# Side-chain substitutions in an antibody Fv against a Lachnospiraceae Fic/DOC family protein

The site on this Fic/DOC family protein from Lachnospiraceae mixes carboxylates with hydrophobic side chains, across helices, loops and the C-terminal end of the sequence shown. A binder must cover nonpolar surface while giving polar partners to the charges it shields from water. All structures and outcomes here are computed, not measured.

Target: MPYQTFGGADLFPNIYDKAVRYLFGFATNQVFRDGNKRTAAITMLVFLHFNDIELDISSSELAQVTLDVANKKLTEEQVKQFLIKHTI

Starting Fv: VH: QVQLQQSGAELAKPGASVNLSCKASGYTFTGYKIHWVKQRPGQGLEWIGYIKALLGYISYNQQFKDKATLTADKSSSTAYMQLSRLTYEDSSVYYCARIGLGGDFSSYGLAVWGTGTTVTVSS VL: DVLMTQIPLSLPVSLGDQASISCRSSQNLDDTYTSPLLEWYLQKPGQSPKLLIYKVSNRASGVPDRFSGSGSGTDFTLKISRVEAEDLGVYYCFQRVQDPSTFGSGTKLEIK

Here is the predicted structure of the unmutated complex.
């Protein structure tokens, strides 16, 4: 089985789900400035970092992901799978 | 100096199991996946899977999901691969590897490799 | 699963020759947001594999500039501008775009 559920399973999806929610929350709540998209990406990266998750993508590449979230080109599940794919 | 130190050669009989180890040093063990790779004598490389110890996240190549069991011990910074129900085709060198060269991530591919553990299955 | 096909399987050369190794994937490896996770490795006899190129075209630390990678989609190439004796061995391409990650079959670079 590619996925096995035991006591740690809720923590594992919860970290990525929270990271995605941070990104979506900041990207869709962009009332004032385009600078908030970069801040959203950095906030998500800091949250992942404190949970020992590092990505093999640059902050500018992630900013492009954030822009596409703001333009409704990506779903939460697509971003989650992207983060998992690029986890080192 | 990031290093992966692999356990010594194993000689086993068909049907037995062996447990291979890969001890990490020089970095935060839980922050990186440990990949496992098989190479039969004179043959190419086969990706077995990886484990990320902190998350408990494991990915297996389907070919190996009934052969290999990946675990990790955070307290000793050691990843393990158990090979079960050994056959002659499991005779190979097994490598562990991780992404990046050091903490600056200057190389994003599998830049750090162990020296490999030779497993020989013989009657 | 993504099948990685390398051509040629054996590449005899003289020292100083240019060498070119092709890797073709059974599925498109393009990523909208980053270069594909496509890598090249050299394995010399009796040694662990060594990373040469990551993300298609980036040389790993310490890799000479005579090595270059290129490609997109399903077609990727490793070039060596002037082969030296230390370059002999088996070259593998490797994709980490989709699990299971997969290696190419290998290309043996050897003296003619």
């Amino acid at each position: 089985m590619p996925y096995q559920t035991f006591g740690g399973a809720d923590l594992f999806p919860n970290i990525y789900d929270k990271a995605v929610r941070y990104l979506f929350g900041f990207a869709t709540n962009q009332v004032f400035r385009d600078g908030n998209k970069r801040t959203a990406a950095i906030t998500m990266l800091v949250f992942l970092h404190f949970n020992d998750i590092e990505l093999d993508i640059s902050s500018s590449e992630l900013a492009q992901v954030t822009l596409d979230v703001a333009n409704k080109k990506l779903t939460e599940e697509q971003v989650k799978q992207f983060l998992i794919k690029h986890t080192i | 100096q990031v290093q992966l130190q692999q356990s010594g050669a194993e000689l086993a009989k068909p049907g037995a199991s062996v447990n291979l180890s890969c001890k990490a040093s020089g970095y935060t063990f839980t922050g990186y996946k440990i990949h496992w790779v098989k190479q039969r004598p004179g043959q190419g490389l086969e990706w077995i899977g990886y484990i990320k110890a902190l998350l408990g996240y494991i990915s297996y190549n389907q070919q190996f999901k009934d052969k290999a069991t990946l675990t990790a011990d955070k307290s000793s910074s050691t990843a393990y691969m158990q090979l079960s129900r050994l056959t002659y085709e499991d005779s190979s060198v097994y490598y562990c590897a991780r992404i990046g060269l050091g903490g600056d991530f200057s190389s994003y591919g599998l830049a750090v490799w162990g020296t490999g553990t030779t497993v020989t299955v013989s009657s | 699963d993504v099948l990685m096909t390398q051509i040629p399987l054996s590449l005899p050369v003289s020292l100083g020759d240019q060498a070119s190794i092709s890797c073709r994937s059974s599925q498109n490896l393009d990523d909208t947001y980053t270069s594909p996770l496509l890598e090249w490795y050299l394995q010399k006899p009796g040694q662990s594999p060594k990373l040469l190129i990551y993300k298609v075209s980036n040389r790993a630390s310490g890799v000479p500039d005579r090595f270059s990678g290129s490609g997109s989609g399903t077609d990727f190439t490793l070039k060596i501008s002037r082969v030296e004796a230390e370059d002999l061995g088996v070259y593998y391409c490797f994709q980490r775009v989709q699990d299971p990650s997969t290696f190419g079959s290998g290309t043996k670079l050897e003296i003619k």

Binder residues carry the prefix H: (heavy) or L: (light), target residues have none, and numbering is sequential along each chain. Each mutant is made from the baseline, the best design so far, which changes only where stated.

## H:K33L + H:Y108I + L:K55E

This mutant is predicted to be a severely compromised binder, with no reliable pose. In the baseline, H:K33 and L:K55 hydrogen-bond to the backbones of T87 and D56, respectively, and H:Y108 lies against D56. Removing two donors and placing a carboxylate near D56 could each contribute.

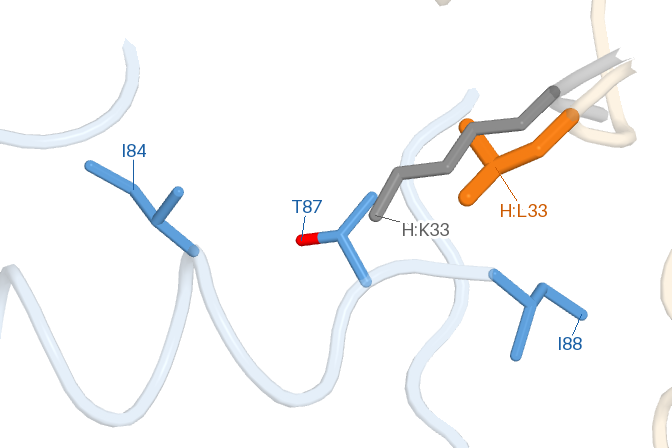
H:K33L near I84, T87 and I88, overlaid on the baseline pose, with the old side chain gray, the new orange and target residues blue. These views use one predicted model apiece and draw its polar contacts as dashes; the text follows the consensus of the predictions, so the two can differ.

## L:Y33V + L:T34Y + L:V97Y

Compared with the baseline, this mutant loses predicted affinity. In CDR-L1, L:Y33 covers Q64, V65, D68, L74 and F82 and hydrogen-bonds to D68, which valine only grazes. In a shifted pose, L:Y34 takes over the D68 bond and part of that surface, but the threonine's bond to E61 and the L:D31–K85 salt bridge disappear. Position L:97 stays marginal. The relocated tyrosine seems to compensate only partly.

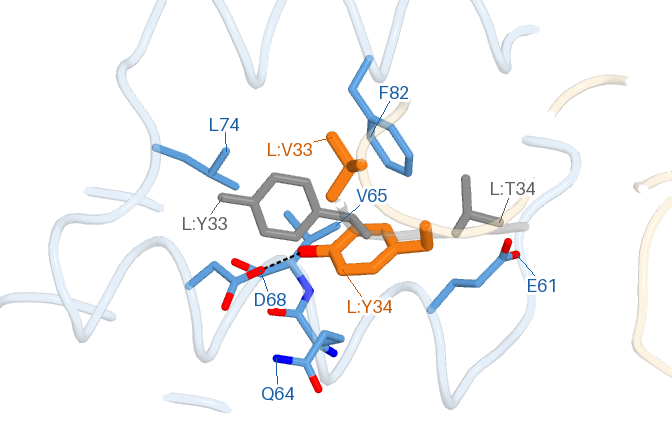
L:Y33V + L:T34Y with E61, D68 and F82, the baseline overlaid on the new pose.

## H:Y108R + L:Y33L + L:S35G

These substitutions strongly disfavor predicted binding and leave the pose unresolved. Leucine cannot reproduce the L:Y33 hydrogen bond, and glycine may loosen the loop where L:S35 brushes E61. Arginine could in principle pair with D56, but no benefit is evident in this combination.

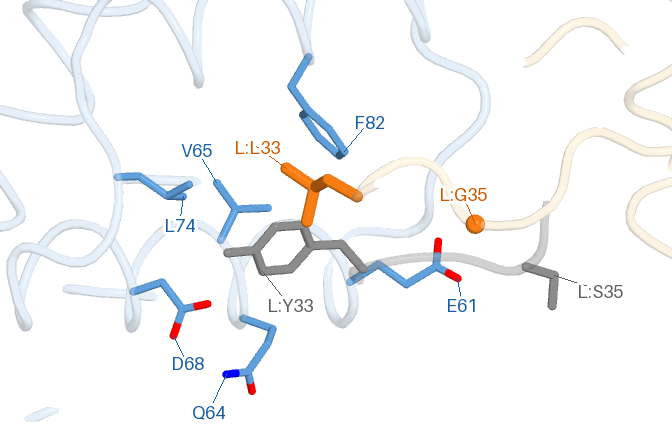
L:Y33L + L:S35G near E61, D68 and F82, overlaid on the baseline pose.

## H:G31E + L:Y33N + L:T34K

This mutant is expected to bind far worse, and has no dependable pose. Glutamate adds negative charge where H:G31 skims D52, asparagine is probably too short to span the L:Y33 site, and lysine replaces a compact threonine that contacts I57 and E61.

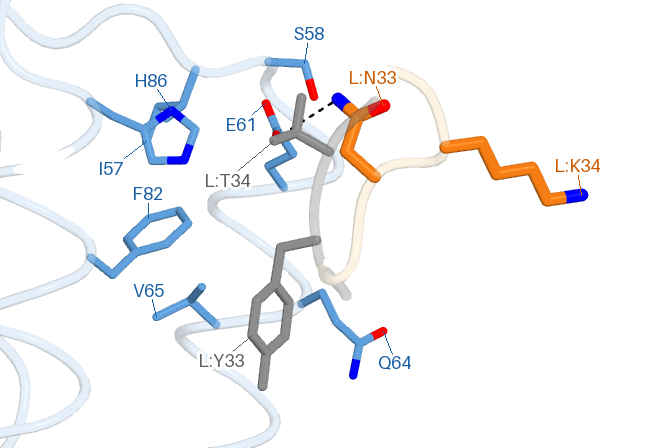
L:Y33N + L:T34K with I57, E61, V65 and F82.

## H:K52A + H:L55I + L:T34R

The prediction is a large loss of affinity, with no settled placement. Alanine truncates the side chain resting on T87, and isoleucine reshapes the contact with F12 and I53. Arginine complements E61 in charge but may be a poor geometric replacement for L:T34; the three effects cannot be separated.

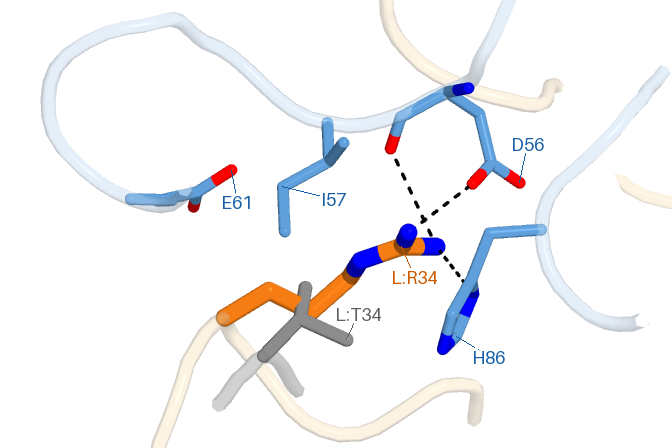
L:T34R with D56, I57, E61 and H86.

## H:Y32I + H:Y108H + L:Y33E

With these substitutions, the Fv is expected to bind much less tightly. No trustworthy pose emerges after replacing three tyrosines, which respectively contact I88, D56 and the patch around D68. Glutamate facing D68 is an obvious candidate for repulsion.

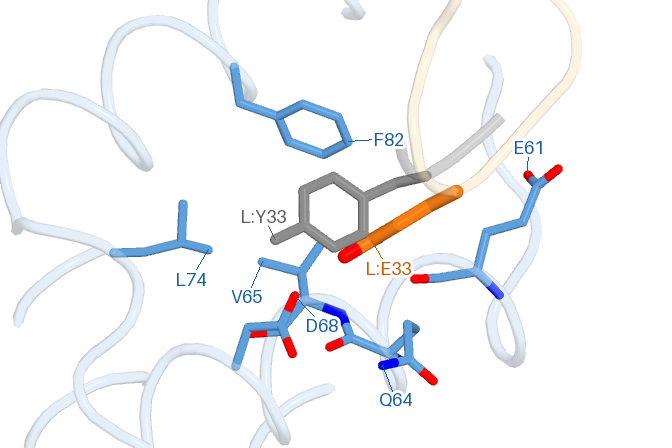
L:Y33E near V65, D68 and F82, overlaid on the baseline pose.

## L:Y33F

L:Y33F is modelled as a severely compromised binder without a credible pose. Phenylalanine keeps the ring and lacks only the hydroxyl. The hydrogen bond to D68 therefore appears central, perhaps because a ring alone would cover that carboxylate without replacing its water.

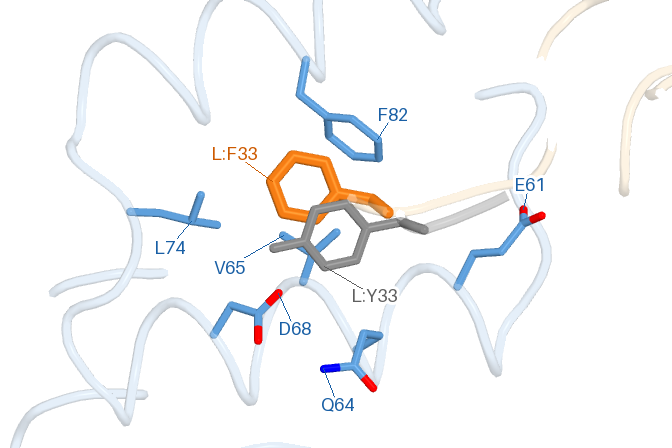
L:Y33F with Q64, V65, D68, L74 and F82.

## H:T30R + H:Y57R + L:Y33G

Relative to the baseline, predicted affinity falls sharply and the pose is uncertain. Glycine deletes the L:Y33 side chain, which may suffice to explain the loss. One arginine replaces the ring against hydrophobic F12 and I84, and the other a threonine at the edge of D52.

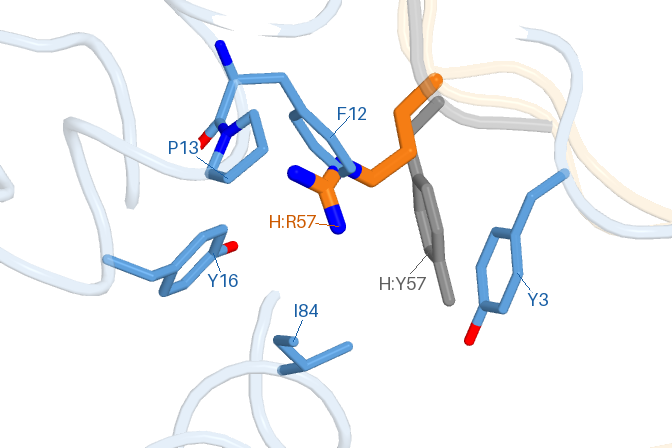
H:Y57R near F12, Y16 and I84, overlaid on the baseline pose.

## H:K33T

H:K33T disfavors binding in the prediction. This CDR-H1 lysine packs along T87 and I88, donates to the T87 backbone and makes a main-chain hydrogen bond with I88. Threonine keeps only a faint I88 contact, suggesting that the position needs both length and a terminal donor.

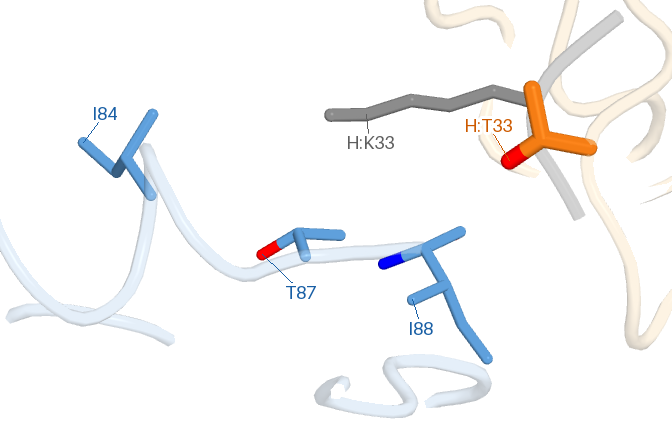
H:K33T with I84, T87 and I88.

## H:L55I + H:F105I + L:Y33R

This mutant is expected to bind worse than the baseline. L:R33 forms a salt bridge with D68 and still covers Q64, V65 and L74, while F82 passes to L:T34, which leaves I57. H:I55 loses I53, H:I105 loses E54, and the L:D31–K85 pair breaks. Engaging D68 may explain why the loss is milder than with L:Y33F.

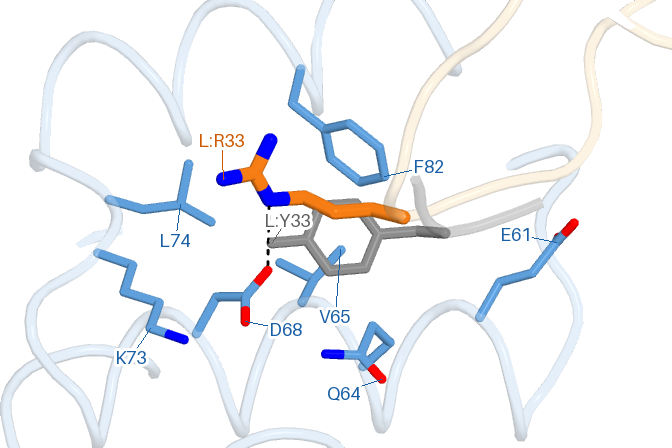
L:Y33R with Q64, V65, D68 and L74.

## L:Y33E

Alone, L:Y33E gives a large predicted loss of affinity and no reliable pose. It trades ring packing and a hydrogen-bond donor for a charge that probably repels D68. This substitution could thus account for the earlier triple mutant containing it.

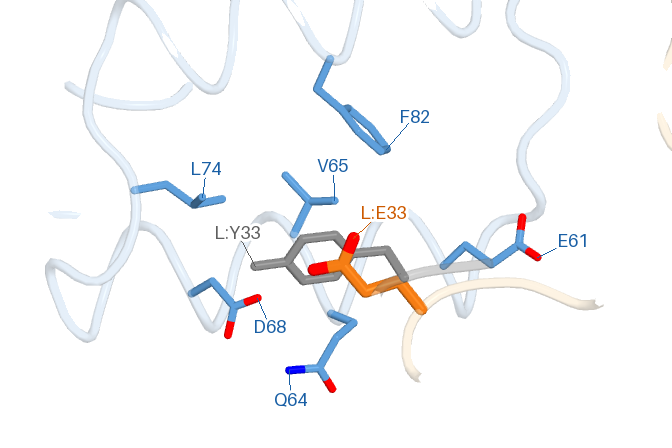
L:Y33E with E61, V65, D68 and F82.

## H:G31P

With H:G31P, the Fv is expected to bind about as tightly as the baseline. Proline packs against D52, which glycine only skims, but the pose shifts and the main-chain bond between H:K33 and I88 is lost. The two changes may cancel.

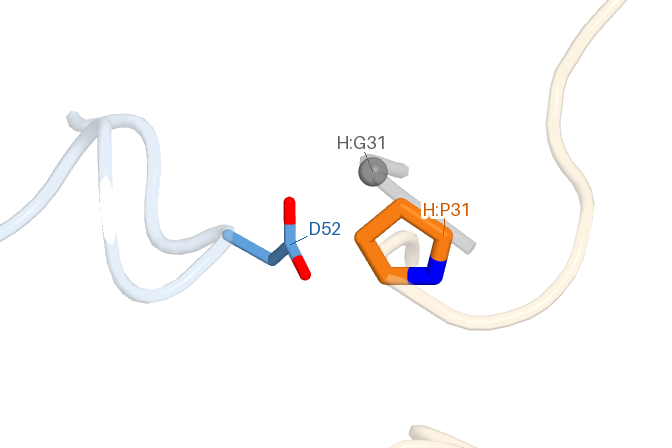
H:G31P beside D52.

## H:I99L + L:Y33F + L:R96Y

This mutant is predicted to be a severely compromised binder, lacking a defined pose. It again removes the L:Y33 hydroxyl, along with the L:R96 salt bridge to D56, and alters the side chain against I88. Since L:Y33F is so damaging alone, little can be inferred about the other two.

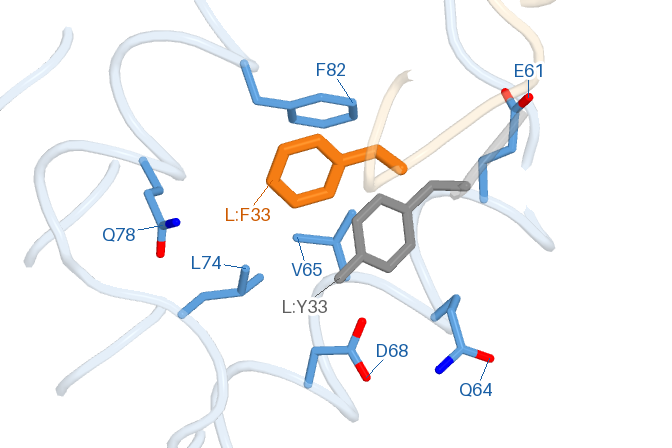
L:Y33F with D68, L74, Q78 and F82.

## H:Y57L

Compared with the baseline, H:Y57L gains predicted affinity and is carried forward. The CDR-H2 tyrosine packs against F12 and I84, whereas leucine contacts Y16. A smaller aliphatic group may fit this hydrophobic corner more easily, although the contacts alone do not explain the gain.

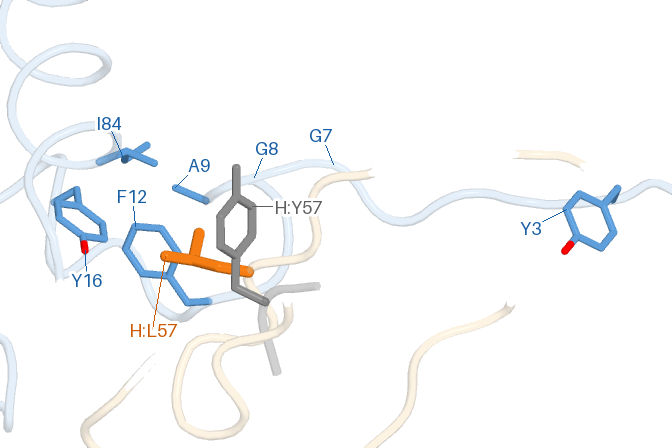
H:Y57L with F12, Y16 and I84.

## L:D31N + L:S35Y + L:V97F

Applied to the new baseline, these substitutions disfavor predicted binding. Neutral L:N31 gives up the K85 salt bridge and only brushes H86. The new aromatic residues interact through their backbones, L:Y35 with E61 and L:F97 with K85, as valine already does. The lost charge pair is the likeliest cause, though it is not isolated.

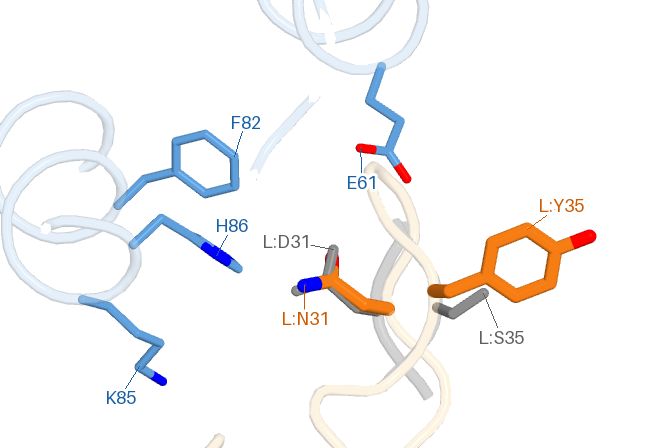
L:D31N + L:S35Y with E61, F82, K85 and H86.

## H:G31R + H:L54N + L:D31E

This mutant is expected to bind better and becomes the baseline. H:R31 reaches where glycine cannot, forming salt bridges with D52 and E54 and hydrogen bonds with H49. H:N54 exchanges packing on D52 for bonds to the N51 and D52 backbone, and H:T30 also bonds to D52. L:E31 preserves the K85 salt bridge and adds a bond to H86. The acidic loop appears better satisfied, but no substitution can be credited alone.

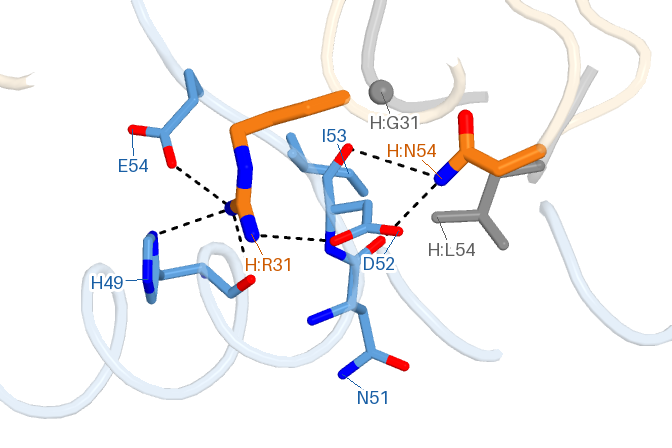
H:G31R + H:L54N with H49, N51, D52 and E54.

## H:L101S

H:L101S yields essentially no change in predicted affinity and is not adopted here. This CDR-H3 leucine has no persistent target contact and serine only grazes I88, consistent with a peripheral position.

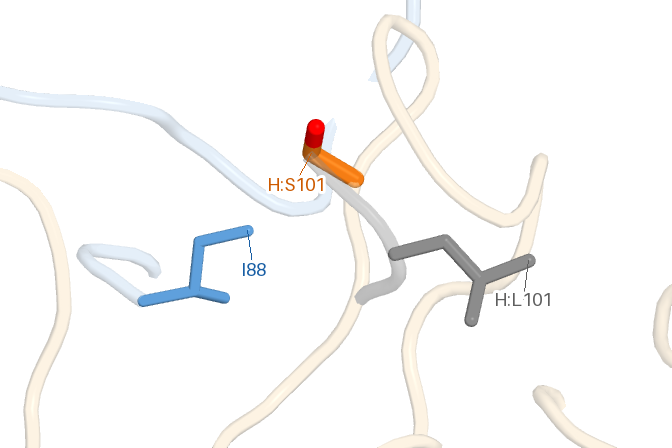
H:L101S near I88, the baseline overlaid on the new pose.

## H:Y32F + H:L55E + H:L101S

With these substitutions, the Fv is expected to bind more tightly, and all three are kept. H:F32 retains the I88 contact, H:E55 keeps Y16 and I53 but leaves F12, and H:S101 remains marginal. The pose shifts, letting H:K33 bond to the I84 backbone and H:L57 pack on Y16 and I84, while H:N54 releases N51. Because H:L101S is neutral alone, the gain may come from the other two through this repositioning.

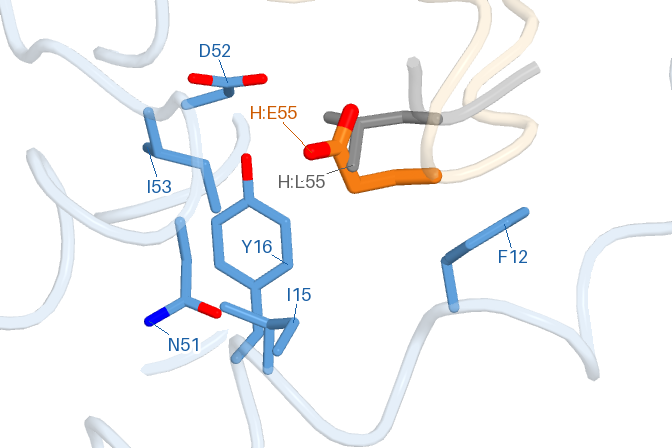
H:L55E with F12, Y16, D52 and I53.

## The final design

The best design carries H:G31R + H:Y32F + H:L54N + H:L55E + H:Y57L + H:L101S + L:D31E. It has a confidently modelled interface and is predicted to bind far better than the starting Fv.

Final Fv: VH: QVQLQQSGAELAKPGASVNLSCKASGYTFTRFKIHWVKQRPGQGLEWIGYIKANEGLISYNQQFKDKATLTADKSSSTAYMQLSRLTYEDSSVYYCARIGSGGDFSSYGLAVWGTGTTVTVSS VL: DVLMTQIPLSLPVSLGDQASISCRSSQNLDETYTSPLLEWYLQKPGQSPKLLIYKVSNRASGVPDRFSGSGSGTDFTLKISRVEAEDLGVYYCFQRVQDPSTFGSGTKLEIK

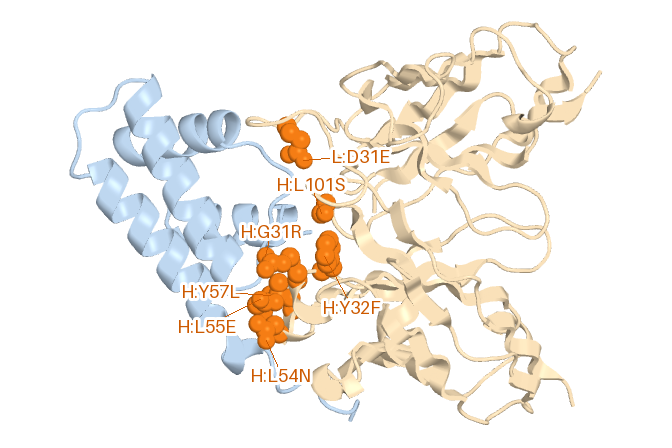
The final complex, target pale blue and binder pale orange, with side chains that differ from the start as orange spheres.

## What the target wants from a binder

The predictions favor two anchors, each supported by single substitutions. L:33 needs tyrosine, whose ring covers V65, L74 and F82 while it hydrogen-bonds to D68. H:33 favors lysine, long enough to lie along T87 and I88 and donate to the target backbone. At H:57, beside Y16 and I84, leucine is preferred to tyrosine.

Combined substitutions give weaker support for complementary charges: arginine at H:31 facing D52, and a carboxylate at L:31 facing K85. The final model also pairs L:R96 with D56 and L:K55 with E61, bonds L:T34 to E61, and surrounds I88 with H:F32, H:I99 and H:Y108. H:101 accepts leucine or serine.

The predictions argue against removing the L:33 hydroxyl, placing an acid opposite D68 or shortening H:K33, and probably against neutralizing L:31.